A phenylalanine sits among the leucines and isoleucines of the last helix of our target, a bacterial glycosyl transferase family 28 C-terminal domain-containing protein. Against this surface we set a minibinder of 66 residues. Every structure and outcome here comes from computation, and none has been confirmed by experiment.

Here is the target: MILVTLGTQDQKFYRLLDCIEKSKIKDEIIVQAGGSSDYVSKKMKILKFINYDEMNKLIDEADLIITHGGTGSILTPLKKGKKVIAMARLEKYGEHINNHQKEIVSLFKKEGYILELDDNTNLDDLIKEAKTFKVRKYVSNTDNFISELKKLIDN

And here is the starting binder: GLSFKEYAYMFLDGFKKANDKQKREFEAYRENILNLLIEDEMTDKQLRQATDVAMKASELIKKALQ

That phenylalanine is the target's F145. The binder's second helix lies across it and reaches a neighboring patch, the target's I104, L107 and F108. The binder's third helix follows the target's last helix, its first touches the target's H100, and the loop after its second meets the target's Y138 to T142. Swaps are always in the binder, and each trial is compared with the baseline, the best design so far.

We begin with N32L, and the interface is predicted to bind better. In the binder's second helix, N32 rests on the target's F145 and L149. Leucine keeps those and adds E148 and L152, while the binder's E39 settles more closely against the target. A nonpolar side chain probably suits this greasy surface better than an amide does. N32L enters the baseline.

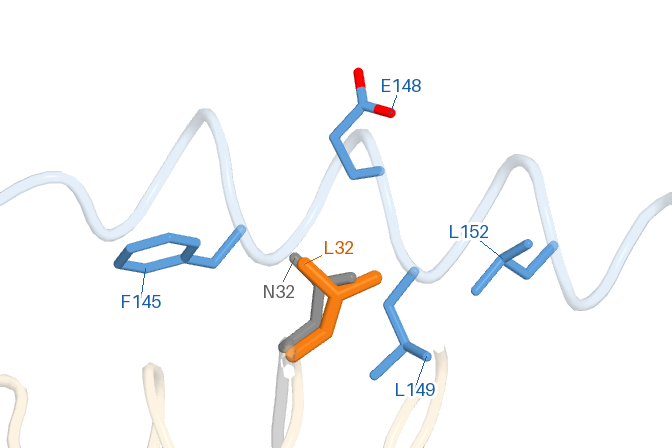
N32L beside the target's F145, E148, L149 and L152, with the old side chain gray, the new one orange and target residues blue. Dashes in these pictures mark polar contacts in a single prediction; some don't hold up in repeat predictions, and the text doesn't count them.

Next is Y9F+E39K, which honestly looks like a large step backward in the prediction. In the first helix, phenylalanine keeps tyrosine's contact with the target's H100 and adds I104. In the loop, lysine gives up glutamate's hydrogen bonds to the target's S140, N141 and T142, though its backbone bonds to Y138. I suspect the loop, but the two swaps cannot be separated.

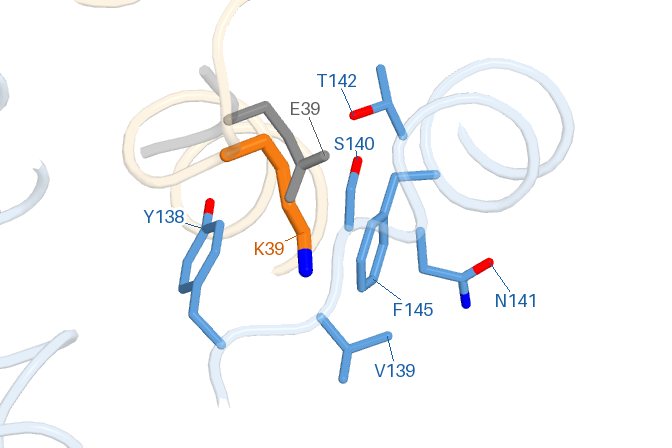
E39K beside the target's stretch from Y138 to T142, and F145.

On its own, Y9S is predicted to lose a great deal of affinity. Tyrosine lies against the target's H100, whereas serine hydrogen-bonds to it, and the binder's I38 slips off the target's I104. A small polar group seems a poor substitute for the ring's broad surface.

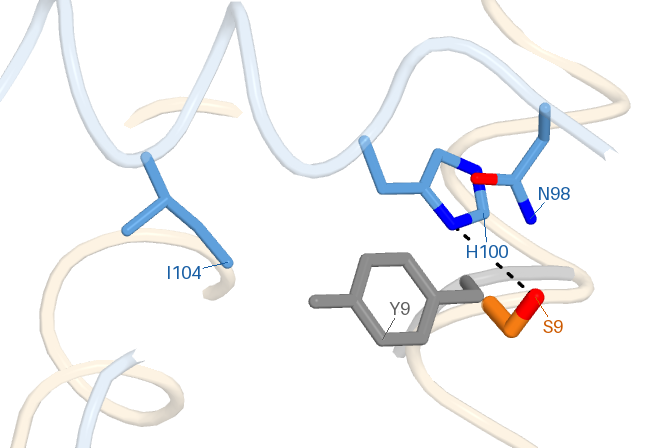
Y9S with the target's N98, H100 and I104.

For the N35T variant, the modelled interface binds far worse. Both side chains touch the target's F145, and the binder even gains contacts elsewhere, so the contacts don't explain this one. Threonine branches close to the backbone, which may sit badly in the second helix.

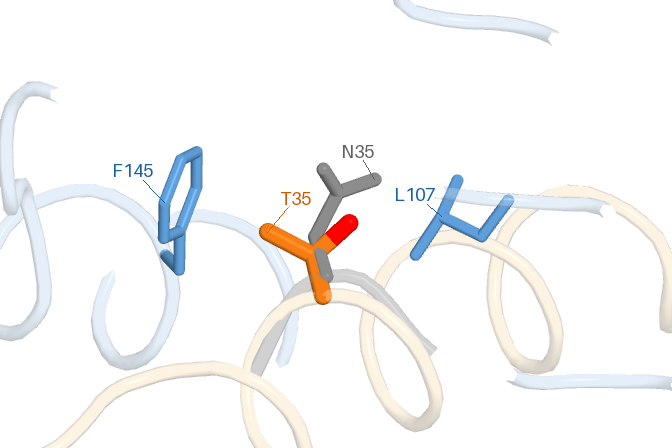
N35T with the target's L107 and F145.

Now I38F+D40F, and the computed result looks like a major setback. The binder's I38, at the end of the second helix, nestles against the target's I104, L107 and F108, while D40 in the loop forms a salt bridge with the target's K79. The variant has no reliable placement on the target, so added bulk and lost charge are both only suspects.

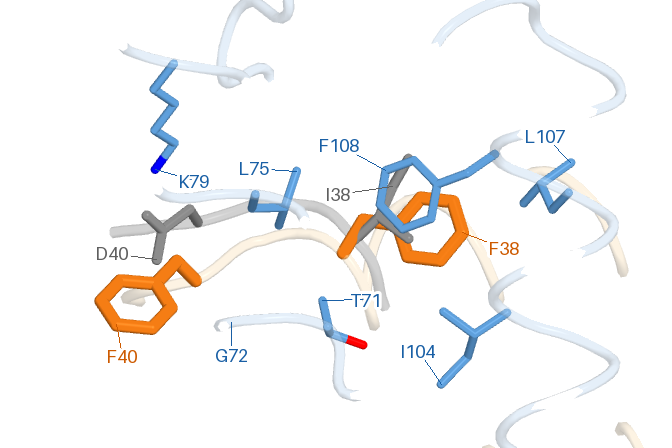
I38F+D40F among target residues including L75, K79, I104, L107 and F108.

The R30M+E39I variant loses much of its predicted affinity. In the second helix, R30 pairs with the target's E103, but methionine finds no lasting partner. Isoleucine at 39 still touches the target's T142 and F145, yet its side chain cannot hydrogen-bond. Polar links go in both places, and either loss could matter.

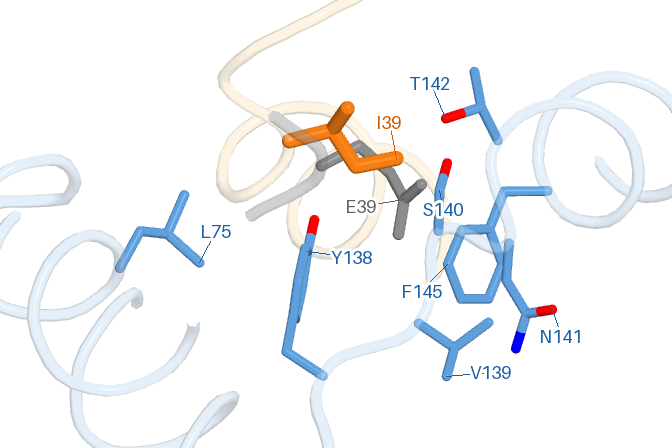
E39I with target residues including Y138, S140, T142 and F145.

With D13E+E39I, the interface is again expected to bind far worse. The longer acid at 13, in the first helix, preserves the hydrogen bond to the target's H100. Isoleucine at 39 retains only F145, and the binder's I38 loses its backbone bond to the target's Y138. Since the other swap is mild, suspicion falls on the loss of E39.

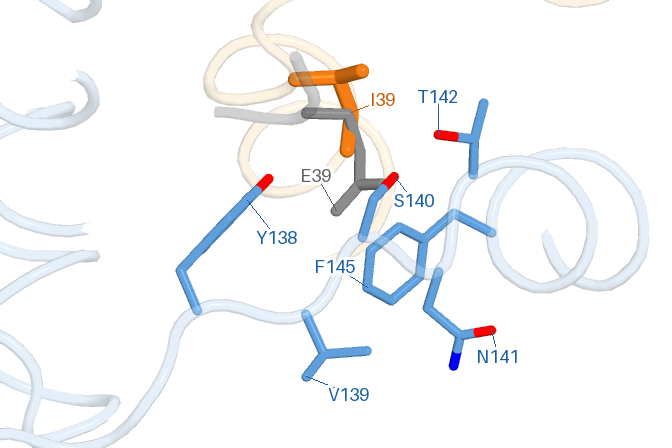
E39I beside the target's Y138, S140, N141, T142 and F145.

Then comes L36N+M42S, frankly a big step back in the model. The binder's L36, in the second helix, covers the target's F145, and M42, in the loop, leans on T142. Both become smaller and polar, which plausibly strips away nonpolar packing, but the variant's position is too uncertain to read new contacts.

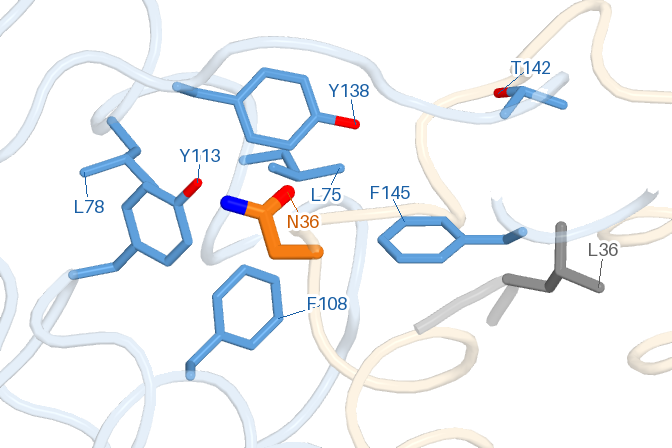
L36N, laid onto the earlier design's pose, near target residues including Y138, T142 and F145.

The Y29E+L32Y variant suffers a steep drop in predicted affinity. In the second helix, Y29 lies on the target's L149 and L152 and hydrogen-bonds to the backbone of L152, with the binder's L32 alongside. Again there is no trustworthy arrangement to inspect. A charge on this nonpolar surface may be costly, and tyrosine may crowd the space leucine filled.

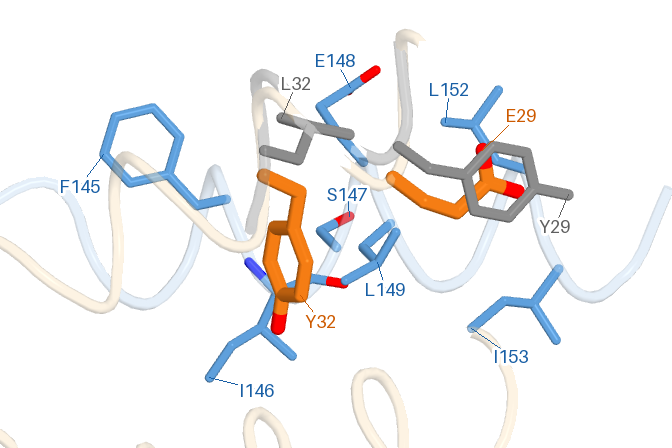
Y29E+L32Y, laid onto the earlier design's pose, near target residues including F145, E148, L149 and L152.

For E39K+Q49L, the computed binding is far weaker. The pair removes the loop's glutamate and replaces a third-helix glutamine that rests on the target's I146. The model cannot settle on where this variant sits. The result fits the earlier losses involving E39, although Q49L may contribute.

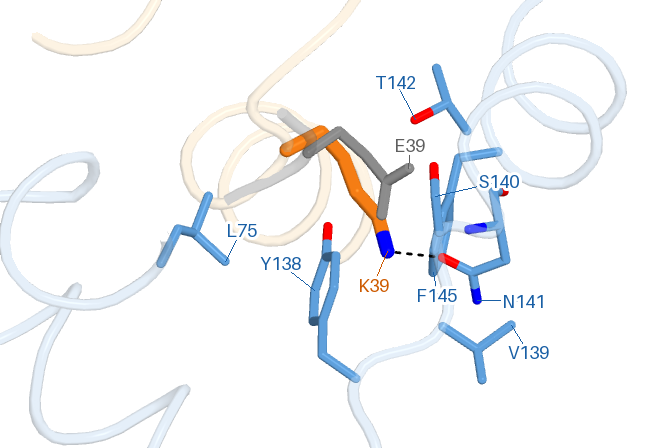
E39K near target residues including L75, Y138, S140, T142 and F145.

Now take N35H+K45E, which honestly looks like an improvement in the prediction. Where asparagine touches only the target's F145, histidine also reaches L107 and E111, spanning two target helices. Position 45, in the third helix, has no consistent contact before or after. Histidine's reach is the likelier explanation, though the charge reversal could act indirectly. Both swaps join the baseline.

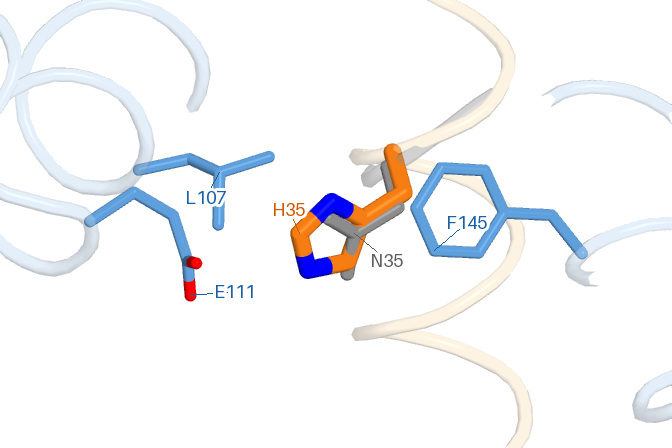
N35H with the target's L107, E111 and F145.

The A28P+I33V variant gains predicted affinity. Both swaps are in the second helix: proline keeps alanine's contact with the target's L152, while valine only grazes the L149 that isoleucine packed against. The binder's L36 also loses the target's I146. The contacts offer no explanation for the gain, and we carry both swaps forward without crediting either.

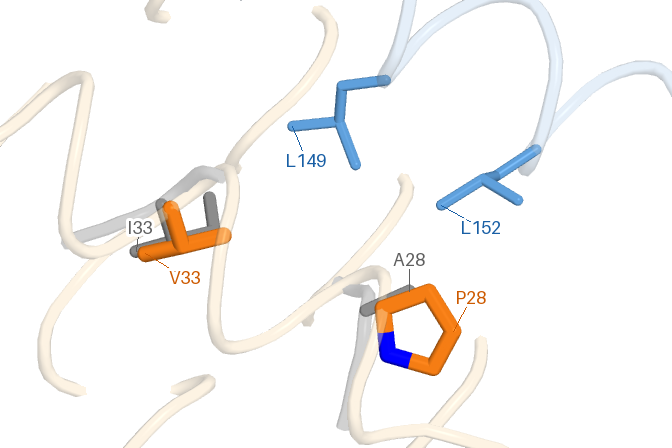
A28P+I33V with the target's L149 and L152.

For V53I, the modelled interface binds about the same. In the third helix, valine touches the target's L149, K150 and I153, and isoleucine adds I146. Elsewhere the binder's K16 loses its salt bridge to the target's E103. There seems to be room for the extra carbon but no net reward, so the baseline keeps valine.

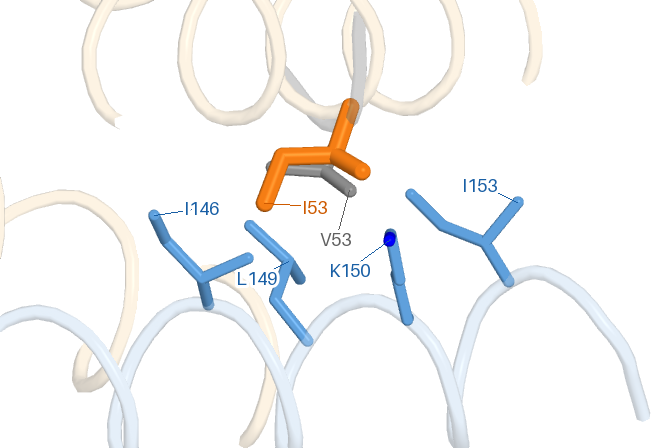
V53I with the target's I146, L149, K150 and I153.

The I38Y+E39D mutant looks like a severe setback in the model. Tyrosine hydrogen-bonds to the backbone of the target's L107 and F108 but leaves I104. Aspartate still bonds to the target's S140 and T142, yet loses glutamate's packing and its bonds to the target backbone. Keeping the charge does not rescue this pair, perhaps because reach and shape matter too.

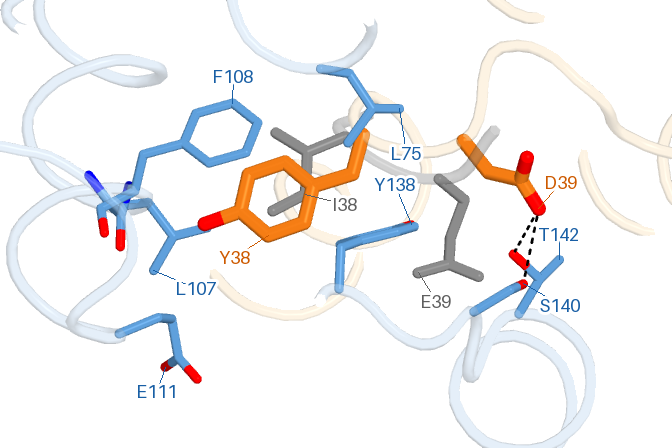
I38Y+E39D among target residues including L107, F108, Y138, S140 and T142.

With Y9K+E31K, predicted affinity falls sharply. Lysine at 9 hardly reaches the target's H100, and the binder's D13 loses its bond there. In the second helix, E31 forms a salt bridge with the target's K110, so the swap puts two positive charges close together. Lost packing and repulsion are both plausible causes.

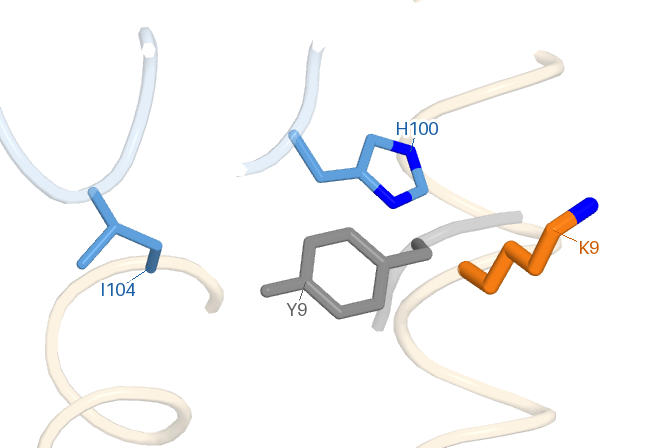
Y9K with the target's H100 and I104.

For P28Y+I38L, the interface is predicted to bind far worse. Tyrosine still touches the target's L152, and leucine keeps all of isoleucine's partners. The visible losses lie elsewhere: the binder's Y29, E31 and L32 let go of the target's I153, K110 and L152, respectively. Either swap may nudge the second helix out of place.

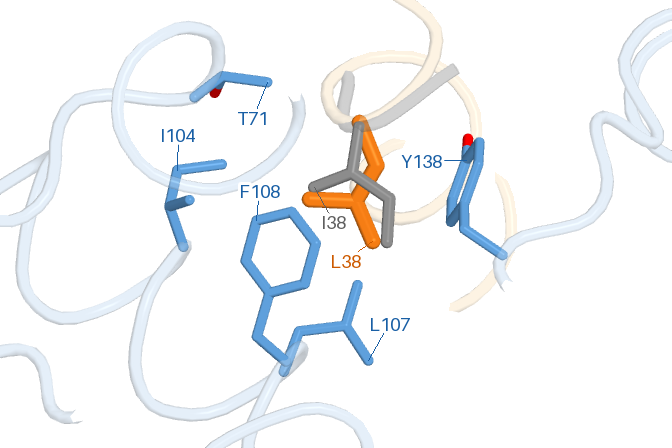
I38L with the target's T71, I104, L107, F108 and Y138.

Next, Y9Q+E39H, which in the computation looks like a long step backward. Glutamine merely brushes the target's H100. Histidine packs against the target's Y138, S140 and F145 and keeps a bond to the backbone of N141, but loses the bonds to S140 and T142. Two sites appear weakened at once, and we cannot divide the cost.

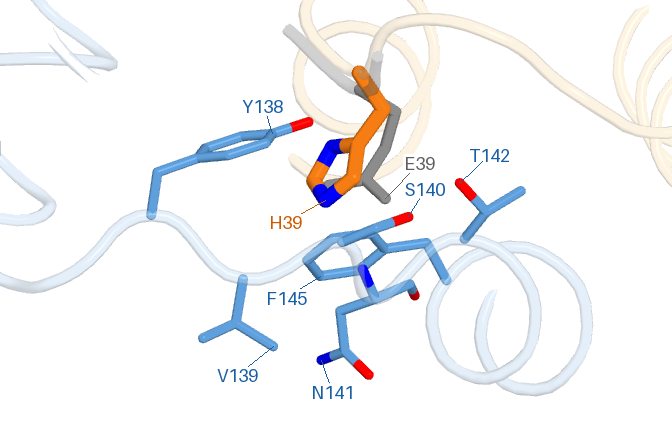
E39H beside the target's stretch from Y138 to T142, and F145.

The I38T+A57I variant sheds much of its expected affinity. Threonine holds on to the target's I104 and F108 but drops L107. In the third helix, isoleucine at 57 packs against the target's I153, which alanine scarcely reached, while the binder's Y29 and L60 lose that same residue. The nonpolar patch may be underfilled, or the larger side chain may displace its neighbors.

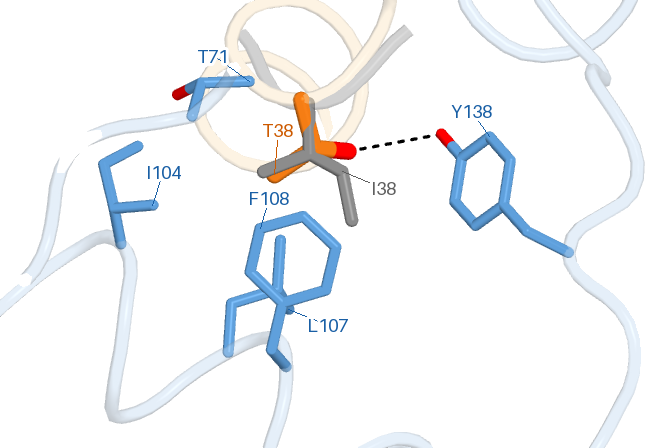
I38T with the target's T71, I104, L107, F108 and Y138.

For I38F+E39S, modelled binding is far weaker. Phenylalanine extends to the target's T71, I74 and L75 and keeps I104 and F108, but gives up L107 and the backbone bond to Y138. Serine retains only a hydrogen bond to the target's T142. Whatever the ring's new contacts offer, the pair probably loosens the loop's hold.

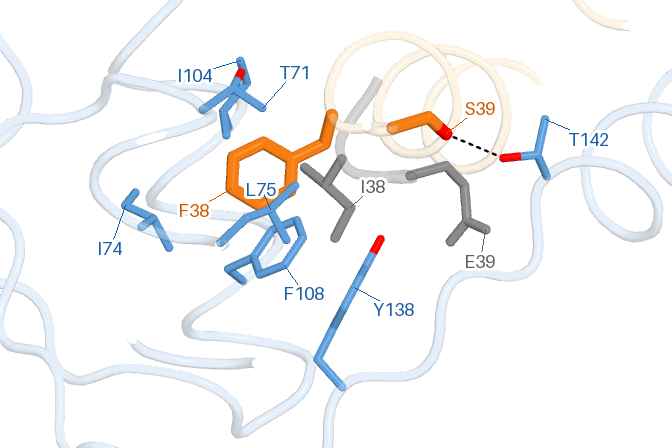
I38F+E39S among target residues including T71, I74, L75, I104, F108 and T142.

The best design overall therefore carries A28P+N32L+I33V+N35H+K45E. It is predicted to bind far better than the starting binder, and its interface is modelled with confidence.

Here is its sequence: GLSFKEYAYMFLDGFKKANDKQKREFEPYRELVLHLLIEDEMTDEQLRQATDVAMKASELIKKALQ

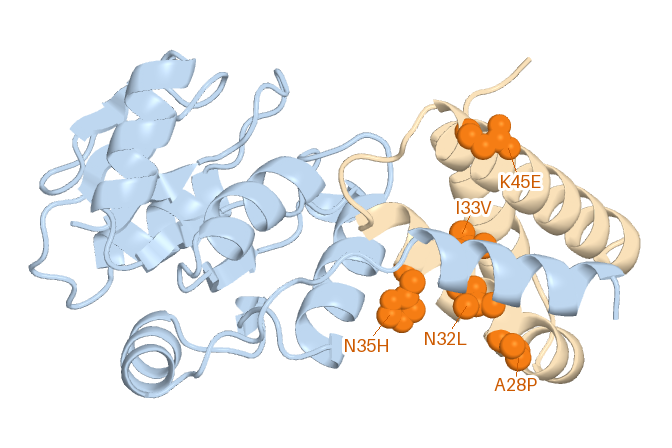
The final complex, with the target pale blue, the binder pale orange and the side chains that differ from the start as orange spheres.

So what does this target want? The predictions favor nonpolar cover along its last helix, from F145 to I153, supplied by the binder's Y29, L32, L36 and V53. Leucine at 32 is the one gain traced to a single swap, and position 53 accepts valine or isoleucine. At 35 they favor histidine, which reaches from the target's F145 to L107 and E111, though it arrived together with K45E. At 9 they favor keeping tyrosine against the target's H100.

Where the second helix runs into the loop, the predictions favor isoleucine at 38, against the target's I104, L107 and F108, and glutamate at 39, hydrogen-bonded to the target's S140, N141 and T142. Every variant altering either does far worse, although each carries a second swap. Around the edge, the favored design pairs opposite charges: the binder's K16 and R30 with the target's E103, E31 with K110, and D40 and E41 with K79.

The predictions argue directly against serine at 9 and threonine at 35. More tentatively, they discourage polar replacements on the nonpolar face, a positive charge opposite the target's K110, and any change of shape at 38 or 39. Adding contacts does not by itself raise predicted affinity, so check what each swap costs the rest of the interface.